# Side-chain substitutions in a minibinder against a HicA family toxin

A phenylalanine projecting from a helix is the landmark of this site on the target, a HicA family toxin of a type II toxin-antitoxin system.

Target sequence: MGKLRPLPQNKVIKILENNGFKLVRLGKHLTFKKSKDHKVLTTFVPHHKEVTVFVIQYIIKQAEKSREEFEI

Starting minibinder, 91 residues: SRMLMNYVRQTRRAFRALKKTGSARDRRRLEIMADGLEVAAAQFAQQIDADEAELGRGGSEAIARRIRATRRLKRRLEALIRYLRRFIANN

Here is the predicted structure of the unmutated complex.
């Protein structure tokens, strides 16, 4: 399994936007949603300059995307 | 859920560090880790909502059991988050 590292929040947001996610709510965390066929995918990004590996792992799972875009 | 349990263990280490030092750095670290726990709780909430909708459409006992288990985990996680937030606020 490739190595994940903490990433700047803006890079995480860019990856999500490049994957068709849109910011739908500013609250306790940033909420991103994408419509995919028969469901809506939802994921959350905390308000921090740097996003931890733990949070990135949740984003990969919920985005149903290759972790390759998050690996450096 | 090995990933979450490892993260909770790291959070407990960060809690003990703040308890010992009282430093701004350790407070910030614990705040960041509590925010990560909030993300996990939000994902549990979303999974519960999705599973409840499926159950309402003629789901199974397996789905009902998953909802109950996820609710228990979410409640325990939220209790930990509340405790950490109170400790951070008082230190």
């Amino acid at each position: 399994m490739g190595k994940l590292r903490p990433l700047p929040q803006n890079k995480v947001i860019k990856i999500l936007e490049n994957n068709g996610f849109k910011l739908v709510r500013l609250g306790k965390h940033l909420t991103f949603k994408k419509s995919k066929d028969h469901k809506v995918l939802t994921t959350f990004v905390p308000h921090h300059k740097e996003v931890t590996v733990f949070v990135i792992q949740y984003i990969i799972k919920q985005a149903e995307k290759s972790r390759e875009e998050f690996e450096i | 859920s090995r990933m979450l349990m490892n993260y909770v263990r790291q959070t407990r280490r960060a809690f003990r560090a703040l308890k010992k030092t009282g430093s701004a750095r350790d407070r910030r670290r614990l705040e960041i880790m509590a925010d990560g726990l909030e993300v996990a709780a939000a994902q549990f909430a979303q999974q519960i909502d999705a599973d409840e909708a499926e159950l309402g459409r003629g789901g199974s006992e397996a789905i009902a059991r998953r909802i109950r288990a996820t609710r228990r985990l979410k409640r325990r996680l939220e209790a930990l988050i509340r405790y950490l937030r109170r400790f951070i606020a008082n230190n």

That residue, Phe54, shares the target's helical surface with Val55, Gln57, Tyr58, Lys61 and Gln62. A strand contributes Thr42 and Phe44, while loops supply Lys28, His29, Pro46, His48 and Thr52. Every structure and binding outcome here is computed rather than measured. Each candidate carries one binder substitution and is compared with the baseline, the best design up to that point.

## A40M

What happens when methionine replaces Ala40 in the binder's second helix? The candidate comes out far behind in the prediction. Alanine rests against the target's Tyr58, whereas the methionine variant cannot be placed reliably on the target. Crowding is a plausible cause, and alanine stays.

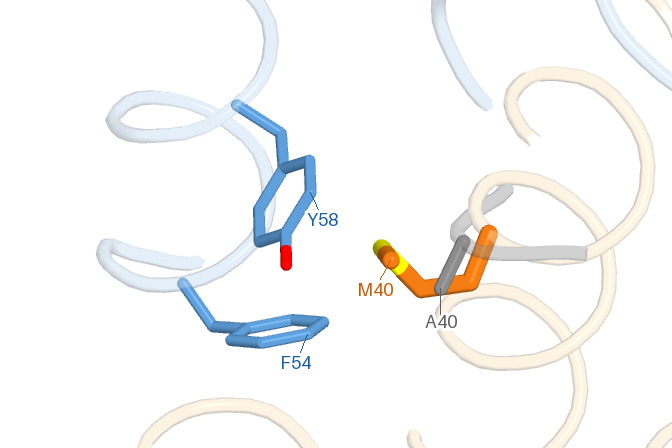
A40M beside target Phe54 and Tyr58, with the old side chain gray, the new one orange and target residues blue. These views use one predicted model apiece and draw its polar contacts as dashes; the description keeps to bonds found in a majority of the models.

## V39I

How does isoleucine compare with valine at position 39 of the same helix? It is computed to be favorable and enters the baseline. Valine touches the target's Pro46, but isoleucine also reaches His29, Phe44 and Val55. The extra carbon appears to fill a largely nonpolar hollow.

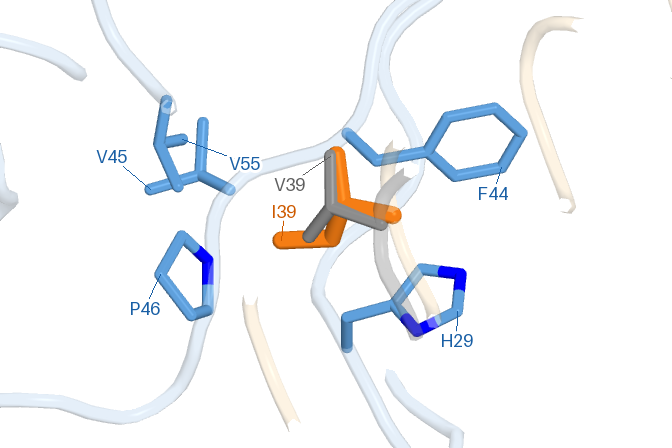
V39I among target His29, Phe44, Val45, Pro46 and Val55.

## D35E

What follows from lengthening Asp35, in helix 2, to glutamate? The result is a predicted loss. Aspartate hydrogen-bonds to the target's His48, while glutamate lies against His48 and Pro46 without that bond. Since the charge is unchanged, the placement of the carboxylate probably matters.

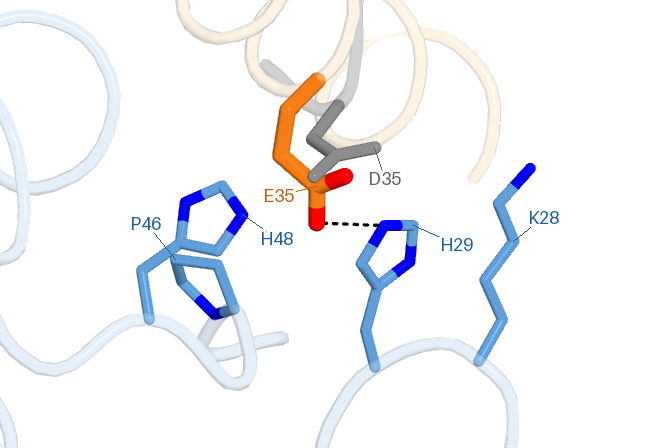
D35E with target Lys28, His29, Pro46 and His48.

## Y7I

How does the binder fare with isoleucine for Tyr7 in helix 1? It ranks far lower. Tyrosine leans on the target's Phe54. Isoleucine touches both Phe54 and Tyr58, but the binder's Leu4 loses its own contact with Phe54. A branched side chain may be a poor replacement for a broad ring.

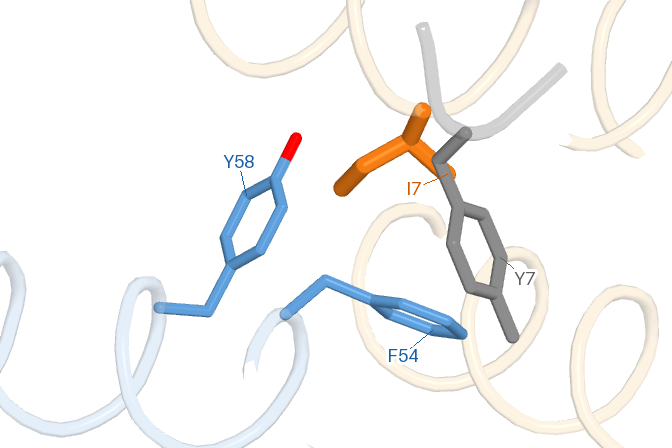
Y7I next to target Phe54 and Tyr58.

## Y7M

And what if Tyr7 becomes flexible methionine? This is expected to reduce affinity sharply, so tyrosine remains. Methionine still meets the target's Phe54, so the contacts alone do not explain the drop. Together, the two substitutions suggest that hydrophobicity is not enough without tyrosine's aromatic shape.

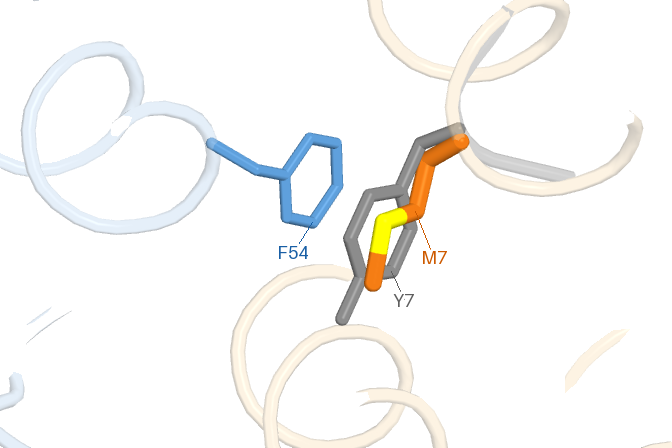
Y7M next to target Phe54.

## Y83F

Does removing the hydroxyl from Tyr83, in helix 3, matter? The prediction hardly moves, and the baseline stands. Neither tyrosine nor phenylalanine keeps a consistent contact with the target.

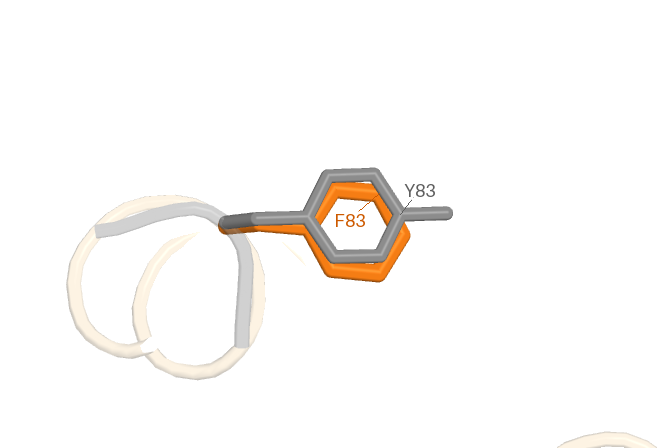
Y83F, with no target residue near enough to draw.

## Q43I

What is the effect of isoleucine in place of Gln43 in helix 2? The candidate ranks about level and is not adopted. Both residues fit against the target's Phe44, Tyr58 and Gln62, but isoleucine gives up the hydrogen bond to Gln62. That bond may be worth little, or nonpolar packing may compensate.

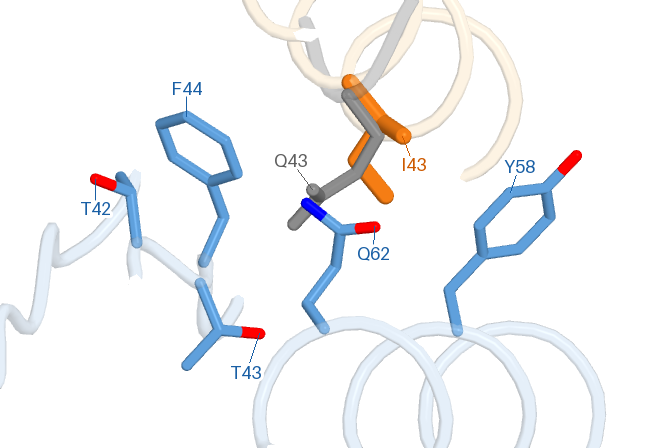
Q43I with target Thr42, Phe44, Tyr58 and Gln62.

## A40M alongside Ile39

How does methionine at position 40 do now that the baseline carries Ile39? It is again computed to be strongly unfavorable. Here alanine and methionine both contact the target's Phe54 and Tyr58, but with methionine the binder's Leu4 parts from Phe54. The longer side chain probably disturbs a close fit against these rings.

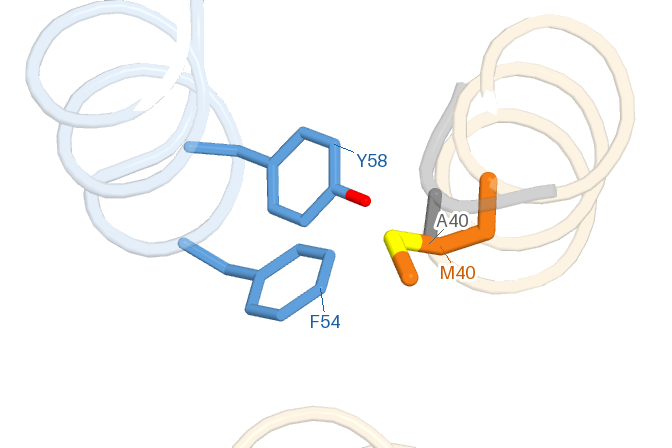
A40M facing target Phe54 and Tyr58.

## A42L

What comes of enlarging Ala42, also in helix 2, to leucine? The substitution is expected to enhance affinity and is carried forward. Both residues touch the target's Phe44, although the binder's Gln43 now loses contact with that ring. Leucine presumably covers the aromatic surface more fully than a methyl group can.

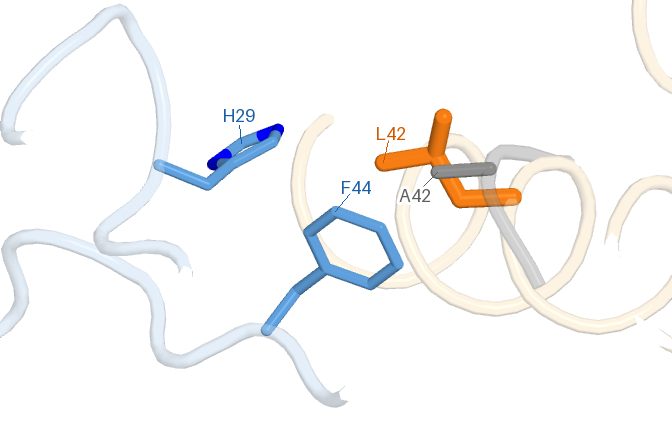
A42L near target His29 and Phe44.

## D35P

Where does proline at position 35 leave the design? It falls behind in the prediction, and Asp35 is retained. Aspartate contacts the target's His29 and hydrogen-bonds to His48, whereas proline merely rests on Pro46 and His48. New contacts from binder Glu38 to target His29 and from binder Ile39 to target Tyr58 do not make up the difference. As with glutamate, the missing bond is a likely cause, and proline may also strain the helix.

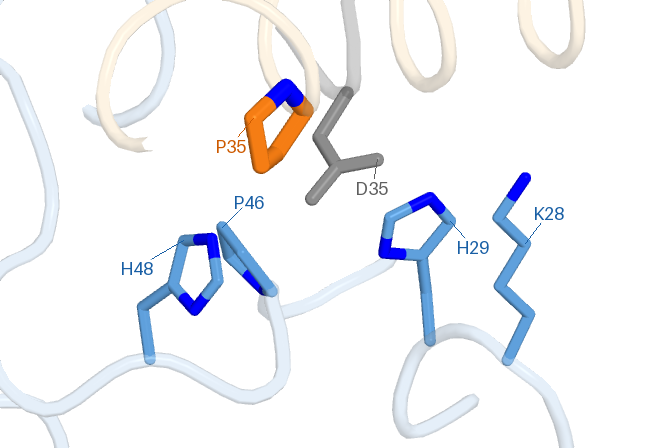
D35P with target Lys28, His29, Pro46 and His48.

## Q43D

How does the prediction respond when Gln43 becomes aspartate? The candidate comes out ahead and becomes the baseline. Glutamine at this stage lies against the target's Tyr58, Lys61 and Gln62. Aspartate stays against Tyr58 and Lys61, forms a salt bridge with Lys61 and hydrogen-bonds to Gln62, while the binder's Ile39 gains contact with Tyr58. Charge pairing could explain a benefit that isoleucine at position 43 does not bring.

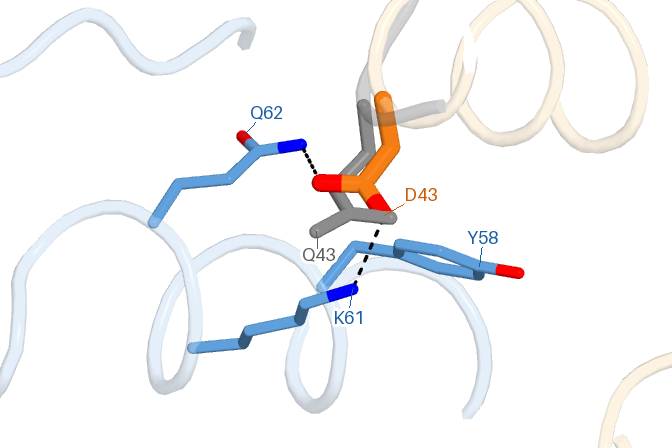
Q43D among target Tyr58, Lys61 and Gln62.

## I32Y

What does tyrosine do in place of Ile32 in helix 2? Predicted affinity is about the same, so isoleucine stays. Either residue sits against the target's His48, and with tyrosine the binder's Gln46 no longer rests on target Thr42. The ring offers no evident net advantage.

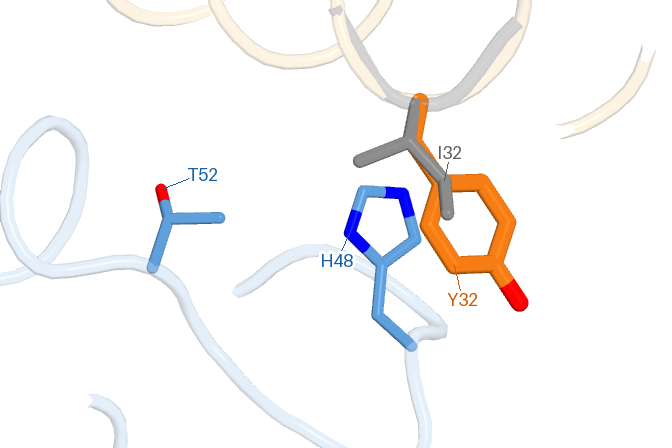
I32Y near target His48 and Thr52.

## M3H

How does histidine compare with Met3 in helix 1? It is computed to be roughly neutral and is not kept. Methionine lies across the target's Phe54, Gln57 and Tyr58, while histidine only grazes Phe54 and Gln57. Methionine's contacts may therefore contribute less than their extent suggests.

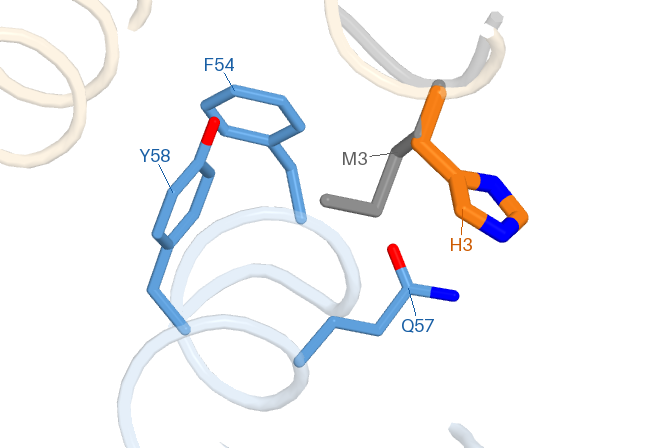
M3H beside target Phe54, Gln57 and Tyr58.

## R85Q

What if Arg85, in helix 3, becomes uncharged glutamine? There is no clear predicted gain or loss, and arginine remains. Its positive charge sits near the target's Lys28, which glutamine just brushes. Any repulsion seems weak, perhaps because the binder's Glu38 already pairs with that lysine.

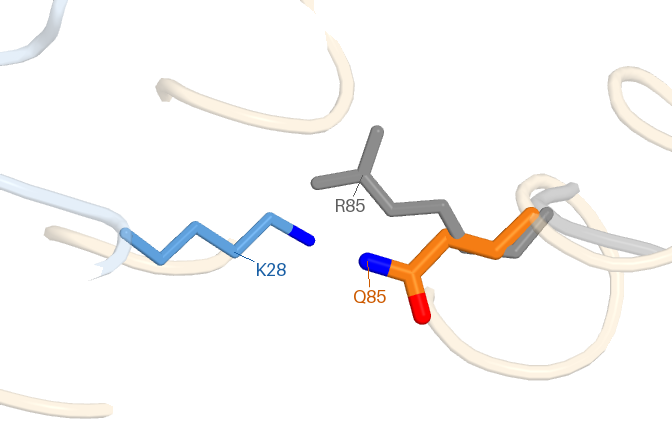
R85Q near target Lys28.

## G36R

What happens when arginine replaces Gly36 in helix 2? The outcome is a large predicted loss. Glycine makes only glancing contact with the target's Phe54 and Val55. Arginine presses on Phe54, and the binder sits differently on the target, suggesting that the original arrangement has no room for it.

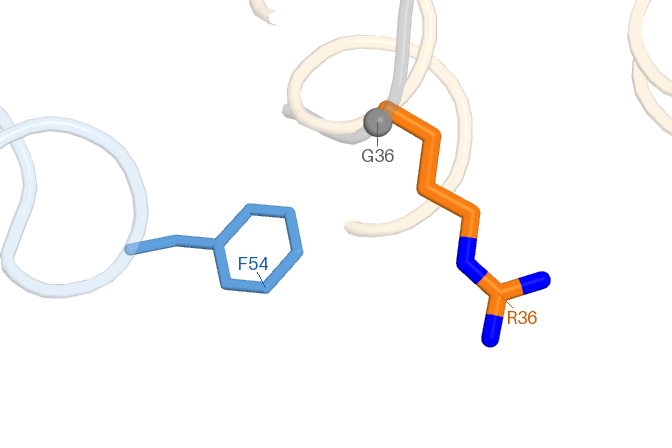
G36R beside target Phe54, with the old binder superimposed on the new pose.

## Q46L

How does leucine fare in place of Gln46 in helix 2? It ties approximately with the baseline, which is kept. Glutamine touches the target's Thr42 and hydrogen-bonds to its backbone. Leucine loses the bond but contacts Thr42, Phe44 and Gln62, apparently an even trade.

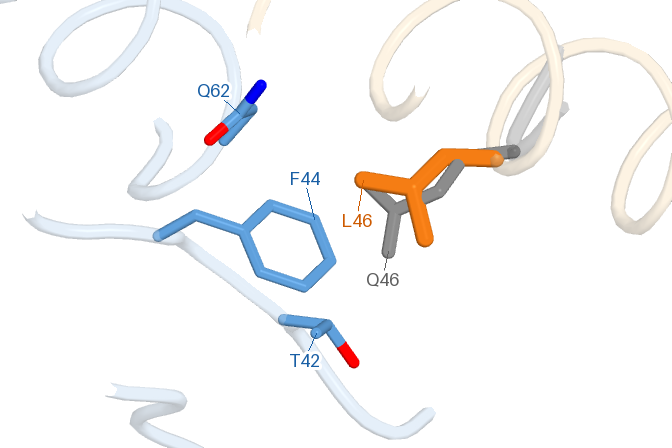
Q46L with target Thr42, Phe44 and Gln62.

## L37W

What is the effect of tryptophan at Leu37 in the same helix? The ranking is essentially unchanged, and leucine stays. Tryptophan turns a faint contact with the target's Phe54 into a fuller one, but the binder's Leu4 loses touch with that ring. The two effects may cancel.

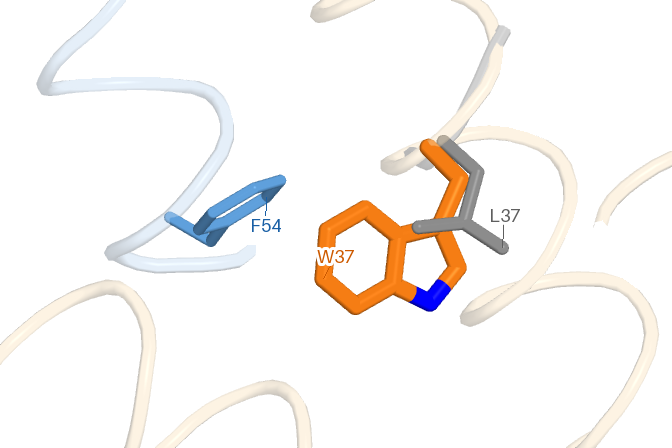
L37W next to target Phe54.

## L55A

Does trimming the binder's Leu55 to alanine make a difference? The computed effect is negligible, and the substitution is set aside. This part of helix 2 has no lasting contact with the target in either form.

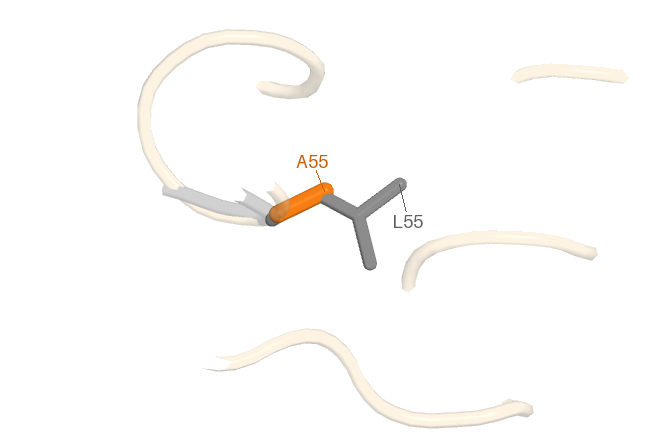
L55A, with no target residue close enough to show.

## Q47E

What results from changing Gln47, in helix 2, to glutamate? The candidate comes out about even in the prediction and is not carried forward. Glutamine scarcely reaches the target's Lys61, whereas glutamate forms a salt bridge with it. The binder's Asp43 already pairs with this lysine, so another acid may add little.

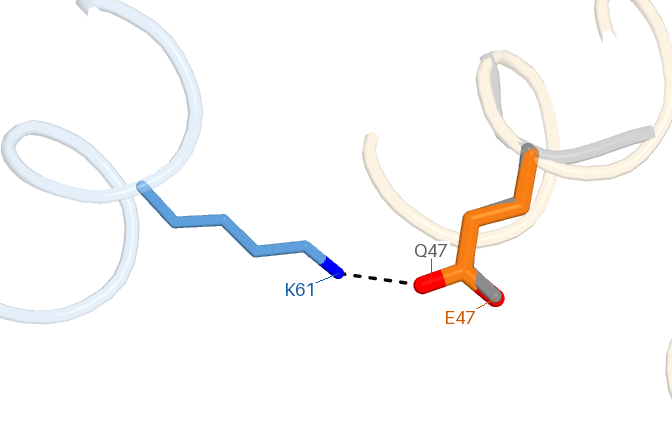
Q47E near target Lys61.

## The resulting design and the target's preferences

The best design overall combines V39I, A42L and Q43D. It ranks far higher than the start, and its interface is predicted with confidence.

Final sequence: SRMLMNYVRQTRRAFRALKKTGSARDRRRLEIMADGLEIAALDFAQQIDADEAELGRGGSEAIARRIRATRRLKRRLEALIRYLRRFIANN

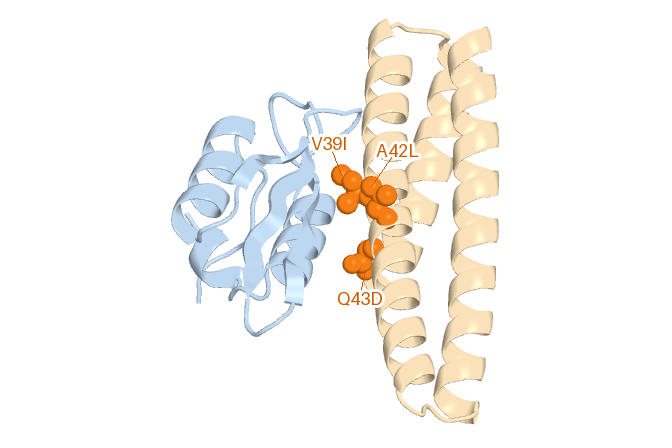
The whole final complex, with the target pale blue, the binder pale orange and the side chains changed by V39I, A42L and Q43D as orange spheres.

The predictions favor an interface carried mainly by the binder's second helix. Its center is nonpolar, with Ile39 against the target's His29, Pro46, Val55 and Tyr58, and Leu42 on Phe44. Short acidic side chains flank it: Asp35 hydrogen-bonds to target His48, and Asp43 engages target Lys61 and Gln62. Binder Glu38 also pairs with target Lys28, though no candidate tests its importance. From helix 1, aromatic Tyr7 is strongly preferred over isoleucine or methionine against target Phe54.

The predictions also favor keeping binder Gly36 and Ala40 small where they face the target's helix. They argue against long side chains at those positions, against giving up Tyr7, and against losing the hydrogen bond from Asp35. Larger rings at binder positions 32 and 37, or another acid at 47, bring no clear computed benefit.